The target is an acylphosphatase from Chlamydiota: MHDEATYFLFRGRVQGVFFRATAKEIADRAGIKGFVRNLPGGEVELLAQGTQAQRAKLEKELLSAFCCTLVKKESRPLERSFDGFKIEF

The starting binder is a nanobody: EVQLVESGGGLVQPGGSLRLSCAASGGTFSNDAFGWFRQAPGKEREFVAAIVWSISITAYADSVKGRFTISADNSKNTAYLQMNSLKPEDTAVYYCAKNGLHRGLDWGQGTLVTVSS

Computed backbone of the complex, before any changes:
């Protein structure tokens, strides 16, 4: 079993810095790598590299903490290595 | 319409402590998170700390981790920032923020913290 990446697209009250800071805290605690970033249209994208259990926990916690909708969830091959989890701009 | 009022700023010596308060009133606001940000002269506003109630998470900027503690009293719609071991580089206007009901953040007007000998 090896790590995979999942791409998430969130819509709703997600572009406040709290969403991104919370995502980073969850990811850092779980050892998830990747990034979270605001998109111009008001959505937030998040790429999570980790085990399926780690990615599922991140998804569940964000959806339970914020009033938001998961618009897209796609598995992605590992295309690059990440050096931890970062808030990108 | 939600109003956030910060208090507790002032002049303090390096190594000292200060406790900021942020009271939310008016309007309708979600009970999901409070946050603190700061802006030093000539710099961009930066994240300091957040508390997210529903998942029991506090988050801190690396520059304040171990020195600052965020807390909240939900019955009073008030958040606090305990700032210990203050350094001159902590000098800034500190802003409270809260998730708005529909979008964005609701911001306070700020309270000045000056750390100087």
């Amino acid at each position: 079993m090896h790590d995979e990446a999942t791409y998430f697209l969130f819509r709703g009250r997600v572009q406040g810095v709290f969403f991104r800071a919370t995502a980073k805290e969850i990811a850092d605690r779980a050892g998830i790598k990747g990034f979270v970033r605001n998109l111009p249209g008001g959505e937030v994208e998040l790429l999570a590299q980790g085990t399926q259990a780690q990615r599922a926990k991140l998804e569940k916690e964000l959806l339970s903490a914020f009033c938001c909708t998961l618009v897209k969830k796609e598995s992605r091959p590992l295309e690059r290595s990440f050096d931890g989890f970062k808030i990108e701009f | 319409e939600v109003q956030l009022v910060e208090s507790g700023g002032g002049l303090v010596q390096p190594g000292g402590s200060l406790r900021l308060s942020c009271a939310a009133s008016g309007g309708t606001f979600s009970n999901d998170a409070f946050g603190w940000f700061r802006q030093a002269p000539g710099k961009e506003r930066e994240f300091v700390a957040a508390i997210v109630w529903s998942i029991s998470i506090t988050a801190y900027a690396d520059s304040v981790k171990g020195r600052f503690t965020i807390s909240a009293d939900n019955s009073k719609n008030t958040a606090y920032l305990q700032m210990n071991s203050l350094k001159p580089e902590d000098t800034a206007v500190y802003y409270c923020a809260k998730n708005g009901l529909h979008r964005g953040l609701d911001w306070g007007q700020g309270t000045l913290v000056t750390v100087s000998s």

The site of interest is mostly helical. It combines hydrophobic target residues (Val17, Phe18, Ala21, Ile26, Ala65, Phe66) with polar and charged ones (Thr22, Glu25, Arg29, Glu61, Ser64), while loops contribute Arg13 and Cys67. Numbering runs sequentially along each chain and follows no antibody scheme.

All structures and outcomes here are computed, with no affinity measurements behind them. Each mutant is built on the running best and compared with it, beginning with the starting nanobody, which has no reliable modelled pose on the target.

## Mutant 1: CDR3

With Asn99Ser + Gly100Lys, the binder is predicted to hold the target about as firmly. The mutations shorten a polar side chain and replace a flexible glycine with a long, positive residue. The pose remains uncertain, and neither is kept.

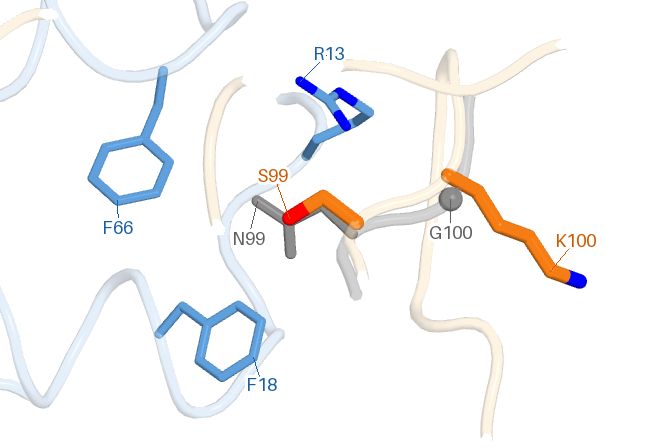
Asn99Ser + Gly100Lys, with old side chains in gray, new ones in orange, and target Arg13, Phe18 and Phe66 in blue. Dashes in these pictures mark polar contacts in a single prediction; the text goes by what most predictions agree on, which may be fewer bonds.

## Mutant 2: CDR1

The predicted change in binding for Ser30Tyr + Asp32Tyr + Gly35Ser is a decrease. Tyrosines often supply broad contact surfaces, but neither version docks reliably, so no contact explains the loss. All three mutations are dropped.

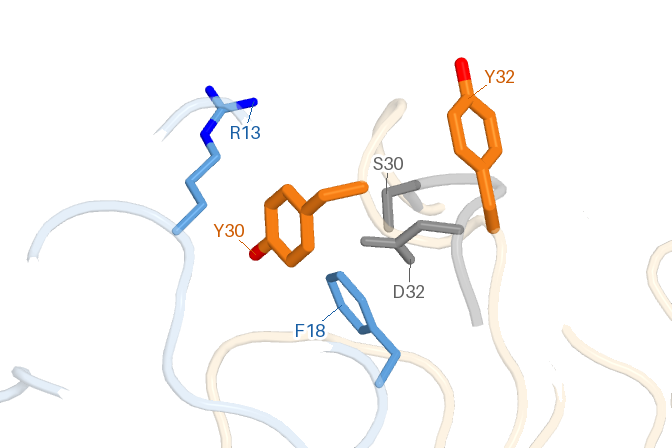
Ser30Tyr + Asp32Tyr with target Arg13 and Phe18, the old binder overlaid on the new pose.

## Mutant 3: CDR1 and CDR3

In mutant Ser30Tyr + Lys98Met + Gly100Tyr, predicted binding is roughly preserved. A pose emerges in which Met98 grazes target Phe18 and Tyr100 grazes target Arg13, while Tyr30 finds no lasting partner. Such light contacts may add too little, and the running best is unchanged.

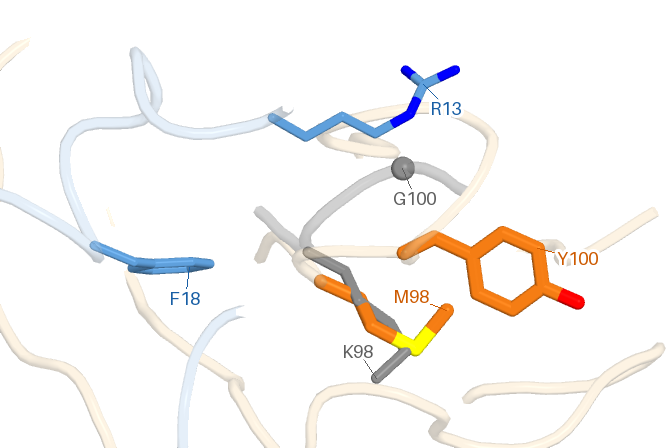
Lys98Met + Gly100Tyr with target Arg13 and Phe18.

## Mutant 4: CDR1

With Asp32Arg + Gly35Lys, the binder is expected to hold the target less firmly. The loop loses a negative charge and gains two long, positive side chains. Without a dependable pose, the cause is unclear. The pair is discarded.

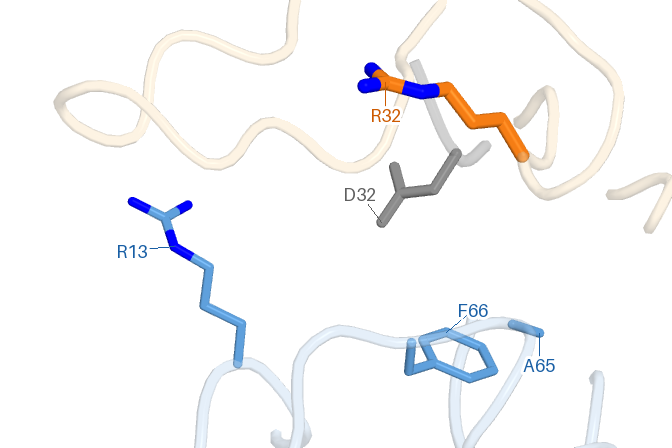
Asp32Arg with target Arg13, Ala65 and Phe66.

## Mutant 5: CDR2

For Ile57Glu, computed binding decreases. No trustworthy contacts are available, but this single mutation suggests that position 57 suits a hydrophobic side chain better than a carboxylate, which is costly to remove from water. Ile57 stays.

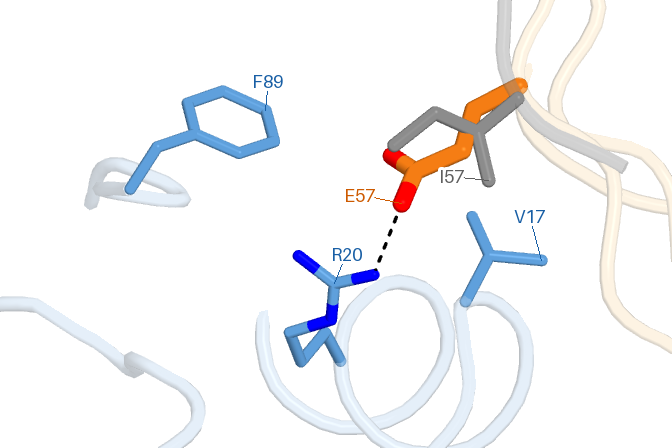
Ile57Glu with target Val17, Arg20 and Phe89, the old binder overlaid on the new pose.

## Mutant 6: CDR1

In mutant Gly35Tyr, predicted binding is diminished. Neither version settles on the target, though this result isolates position 35: there may be little room for a ring, or the backbone may need glycine's freedom. Gly35 stays.

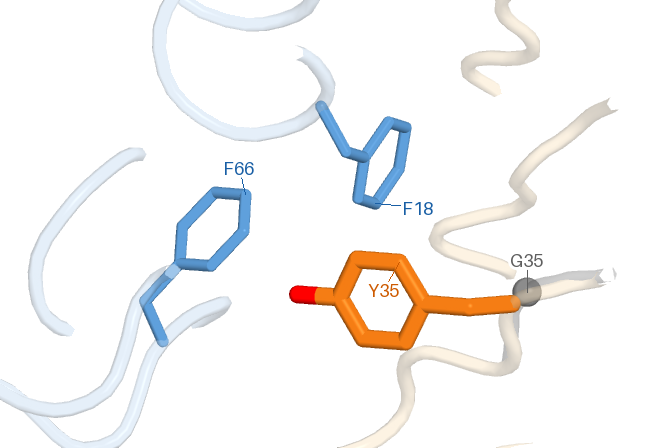
Gly35Tyr with target Phe18 and Phe66, the old binder overlaid on the new pose.

## Mutant 7: all three CDRs

With Phe34Tyr + Val52Gln + Leu101Trp, the binder is predicted to grip the target less firmly. Two hydrophobic positions become more polar and a third grows bulkier. The pose is unresolved, so no contact accounts for the result, and the set is dropped.

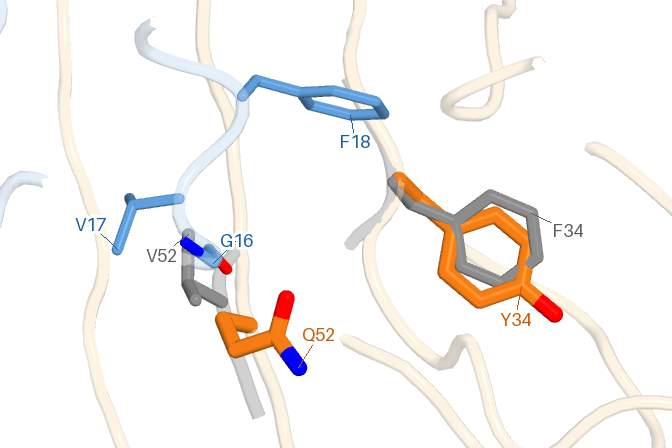
Phe34Tyr + Val52Gln with target Gly16, Val17 and Phe18, the old binder overlaid on the new pose.

## Mutant 8: CDR2

The predicted change in binding for Trp53Phe + Ser54Lys is an increase. The binder now adopts a defined pose, with Lys54 resting against target Ala65 and Phe53 making no persistent contact. Lysine's hydrocarbon stem plausibly suits alanine's methyl group, while the smaller ring at 53 could help indirectly. Neither is tested alone, and both enter the new running best.

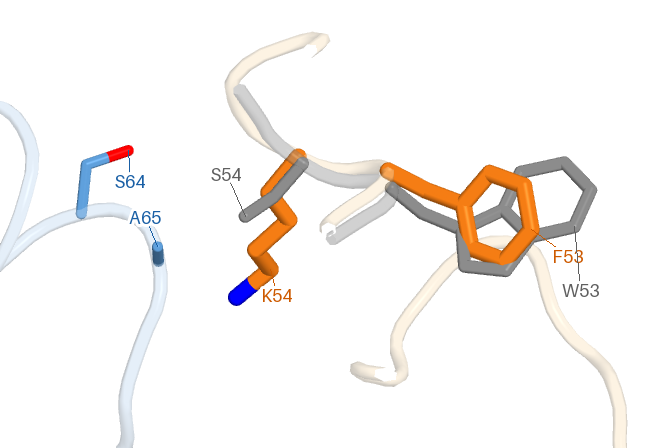
Trp53Phe + Ser54Lys with target Ser64 and Ala65.

## Mutant 9: CDR1 and CDR2

In mutant Phe34Ile + Ile55Arg, modelled binding is diminished. Beforehand, Phe34 brushes target Phe18 and Ile55 lies against target Ala65; afterwards, the pose becomes uncertain. Arginine may disrupt a nonpolar contact, or the branched isoleucine at 34 may disturb CDR1. Neither is kept.

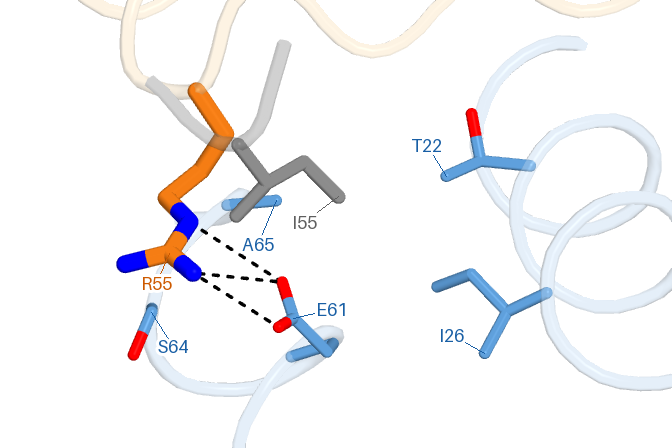
Ile55Arg with target Thr22, Ile26, Glu61, Ser64 and Ala65.

## Mutant 10: CDR1 and CDR3

With Gly35Leu + Gly100Thr, the binder is predicted to hold the target far less firmly. In the running best, Gly35 lightly touches target Phe18, and the Gly100 backbone hydrogen-bonds to target Arg13. The mutant has no reliable pose and is discarded. Crowding near Phe18 would fit the earlier losses involving position 35, although the two mutations are not separated here.

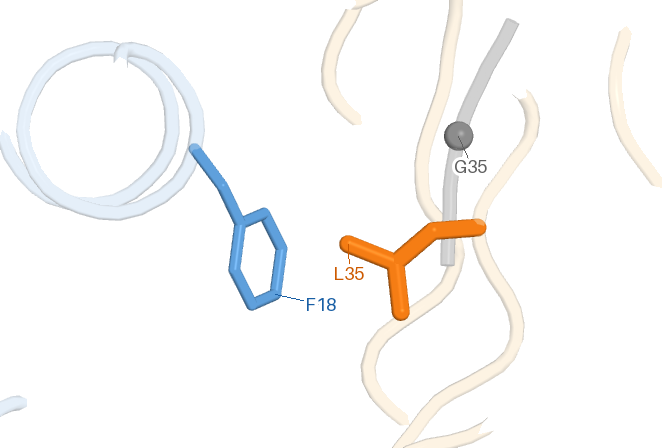
Gly35Leu with target Phe18.

## Mutant 11: CDR1

For Ala33Pro, computed binding increases. Ala33 contacts only target Phe18, whereas Pro33 reaches both Phe18 and Phe66. Proline's ring offers these aromatics more nonpolar surface and may also stiffen the loop.

Elsewhere, binder Phe47 meets target Phe18, Ile57 meets target Arg29, and Lys54 hydrogen-bonds to the backbone of target Ser64, while Phe37 loses target Val17. Pro33 is carried forward.

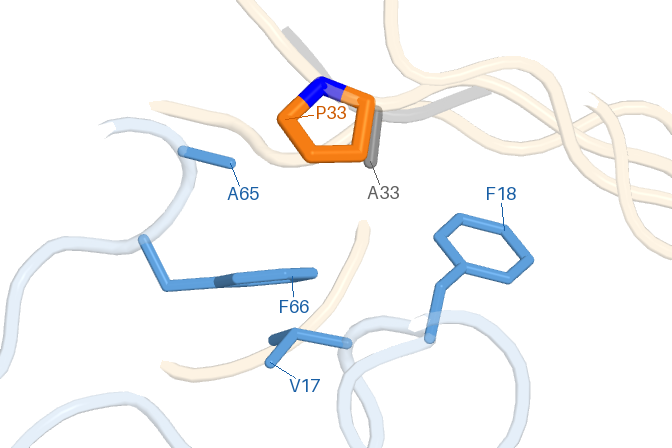
Ala33Pro with target Val17, Phe18, Ala65 and Phe66.

## Mutant 12: all three CDRs

In mutant Phe34Met + Ala50Val + Arg103Gly, predicted binding is enhanced. Position 34 still skims target Phe18, and position 50 still presses against it, where valine may fill the space better than alanine. Gly103 grazes target Arg13, whereas Arg103 had no stable contact; removing its charge may ease repulsion.

Binder Ile57 loses target Ile26, and Ala59 loses target Ala21. All three mutations are kept, with their individual contributions unknown.

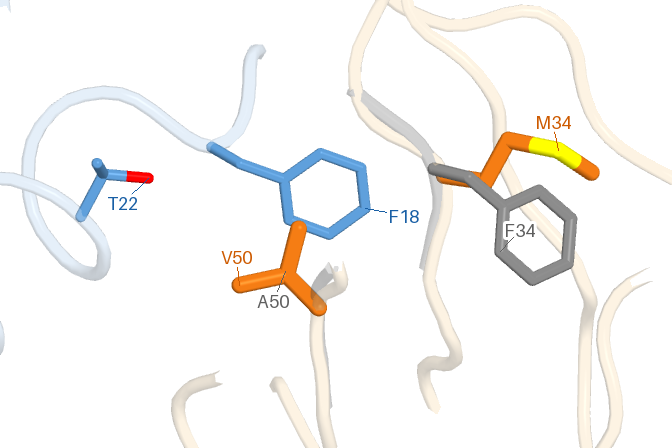
Phe34Met + Ala50Val with target Phe18 and Thr22.

## Mutant 13: CDR3

With Asn99Leu, the binder is expected to hold the target about as firmly. Both side chains sit against target Val17, and binder Ile57 regains target Ile26. Leucine looks the better chemical match for valine, yet that brings no clear benefit, so the running best stands.

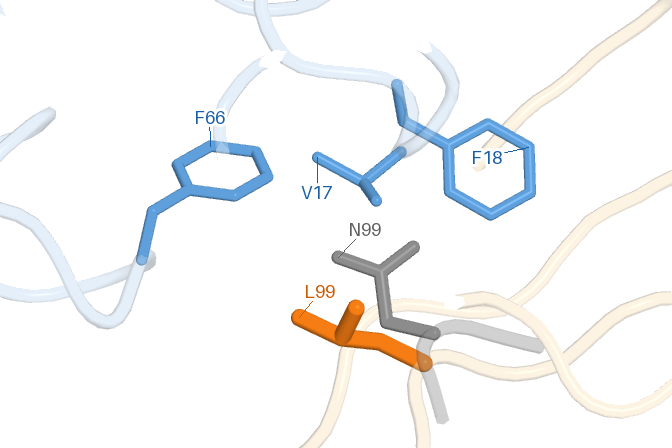
Asn99Leu with target Val17, Phe18 and Phe66.

## Mutant 14: CDR1

For Asn31Ser, essentially no change in binding is predicted. Neither small polar residue makes lasting contact with the target. Binder Ile57 trades target Arg29 for Ile26, perhaps an even exchange. The running best is unchanged.

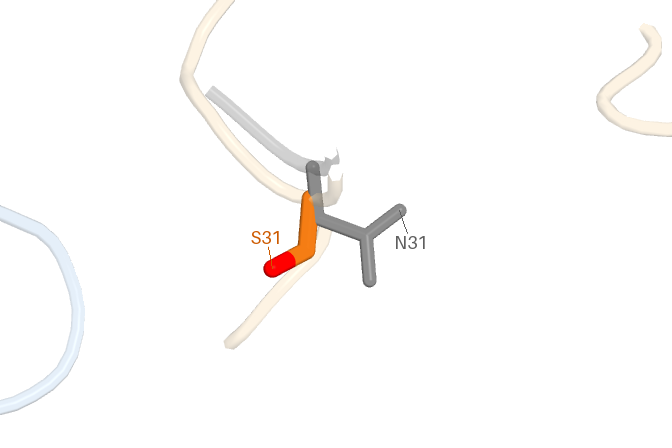
Asn31Ser, with no target residue close enough to draw.

## Mutant 15: CDR1 and CDR3

In mutant Asn31Ser + Asn99Leu + Gly100Thr, modelled binding is enhanced. Position 31 stays out of steady contact, position 99 moves from target Val17 to Phe66, and position 100 gives up its backbone hydrogen bond to target Arg13. Binder Ile57 and Ala59 regain target Ile26 and Ala21, respectively, while Leu105 loses target Gly16.

The first two mutations are each neutral alone, so threonine may reshape CDR3 and steer leucine toward the aromatic ring. Gly100Thr is never isolated, however, and the gain belongs to the combination, which becomes the running best.

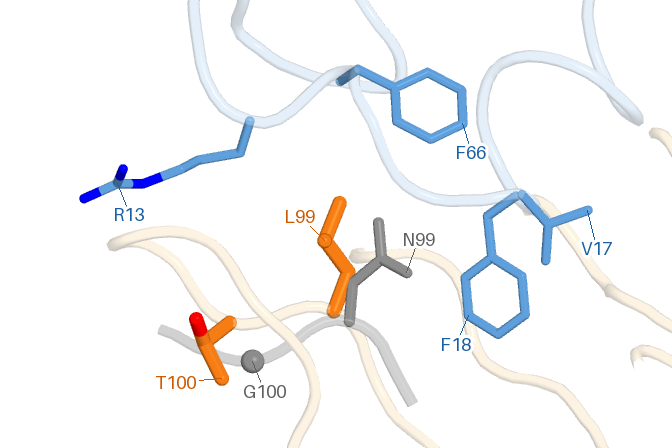
Asn99Leu + Gly100Thr with target Arg13, Val17, Phe18 and Phe66.

## Mutant 16: CDR2

With Ala59Lys, the binder is predicted to hold the target less firmly. Lysine retains alanine's contacts with target Ala21 and Glu25 and adds a salt bridge to Glu25, so the contacts alone do not explain the loss. Confining a long, charged side chain and stripping away its water may cost more than the bridge returns. Ala59 stays.

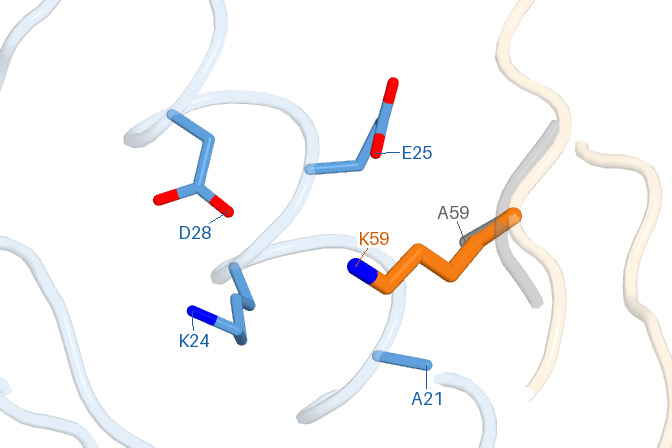
Ala59Lys with target Ala21, Lys24, Glu25 and Asp28.

## What the predictions favor

The overall best design is mutant 15: EVQLVESGGGLVQPGGSLRLSCAASGGTFSSDPMGWFRQAPGKEREFVAVIVFKISITAYADSVKGRFTISADNSKNTAYLQMNSLKPEDTAVYYCAKLTLHGGLDWGQGTLVTVSS

It carries Asn31Ser + Ala33Pro + Phe34Met + Ala50Val + Trp53Phe + Ser54Lys + Asn99Leu + Gly100Thr + Arg103Gly. Its interface is confidently modelled, and its predicted binding is far better than that of the start.

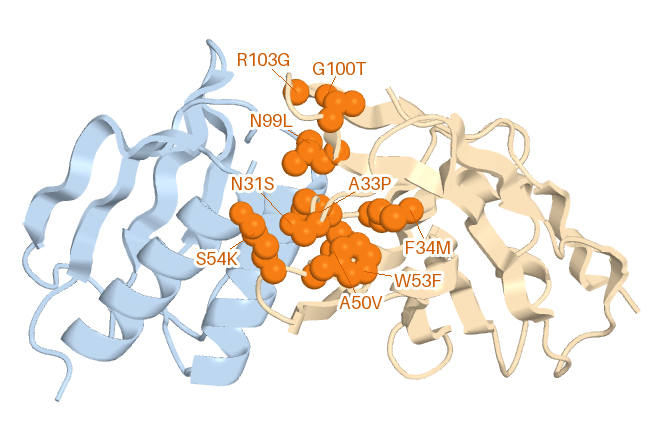
The final complex, with the target in pale blue, the binder in pale orange, and side chains that differ from the start as orange spheres.

The predictions favor a nonpolar surface over target Val17, Phe18 and Phe66. The binder's framework residues Phe37 and Phe47 cover Val17 and Phe18, its aliphatic Val50 and Leu105 add to the packing around Phe18, and its Pro33 and Leu99 meet Phe66.

CDR2 supplies the rest, mainly through aliphatic side chains. Val52 meets target Thr22, Ile55 meets target Ile26, Glu61 and Ala65, Ile57 meets target Glu25, Ile26 and Arg29, and the small Ala59 meets target Ala21 and Glu25. Lys54 combines packing against target Ala65 with a hydrogen bond to the backbone of target Ser64.

The predictions argue against replacing binder Gly35, since every mutant that does so fares worse. They also disfavor glutamate at 57, lysine at 59 and, less certainly, arginine at 55. Even beside this target's charged residues, they favor compact hydrophobic packing at these positions over added charge.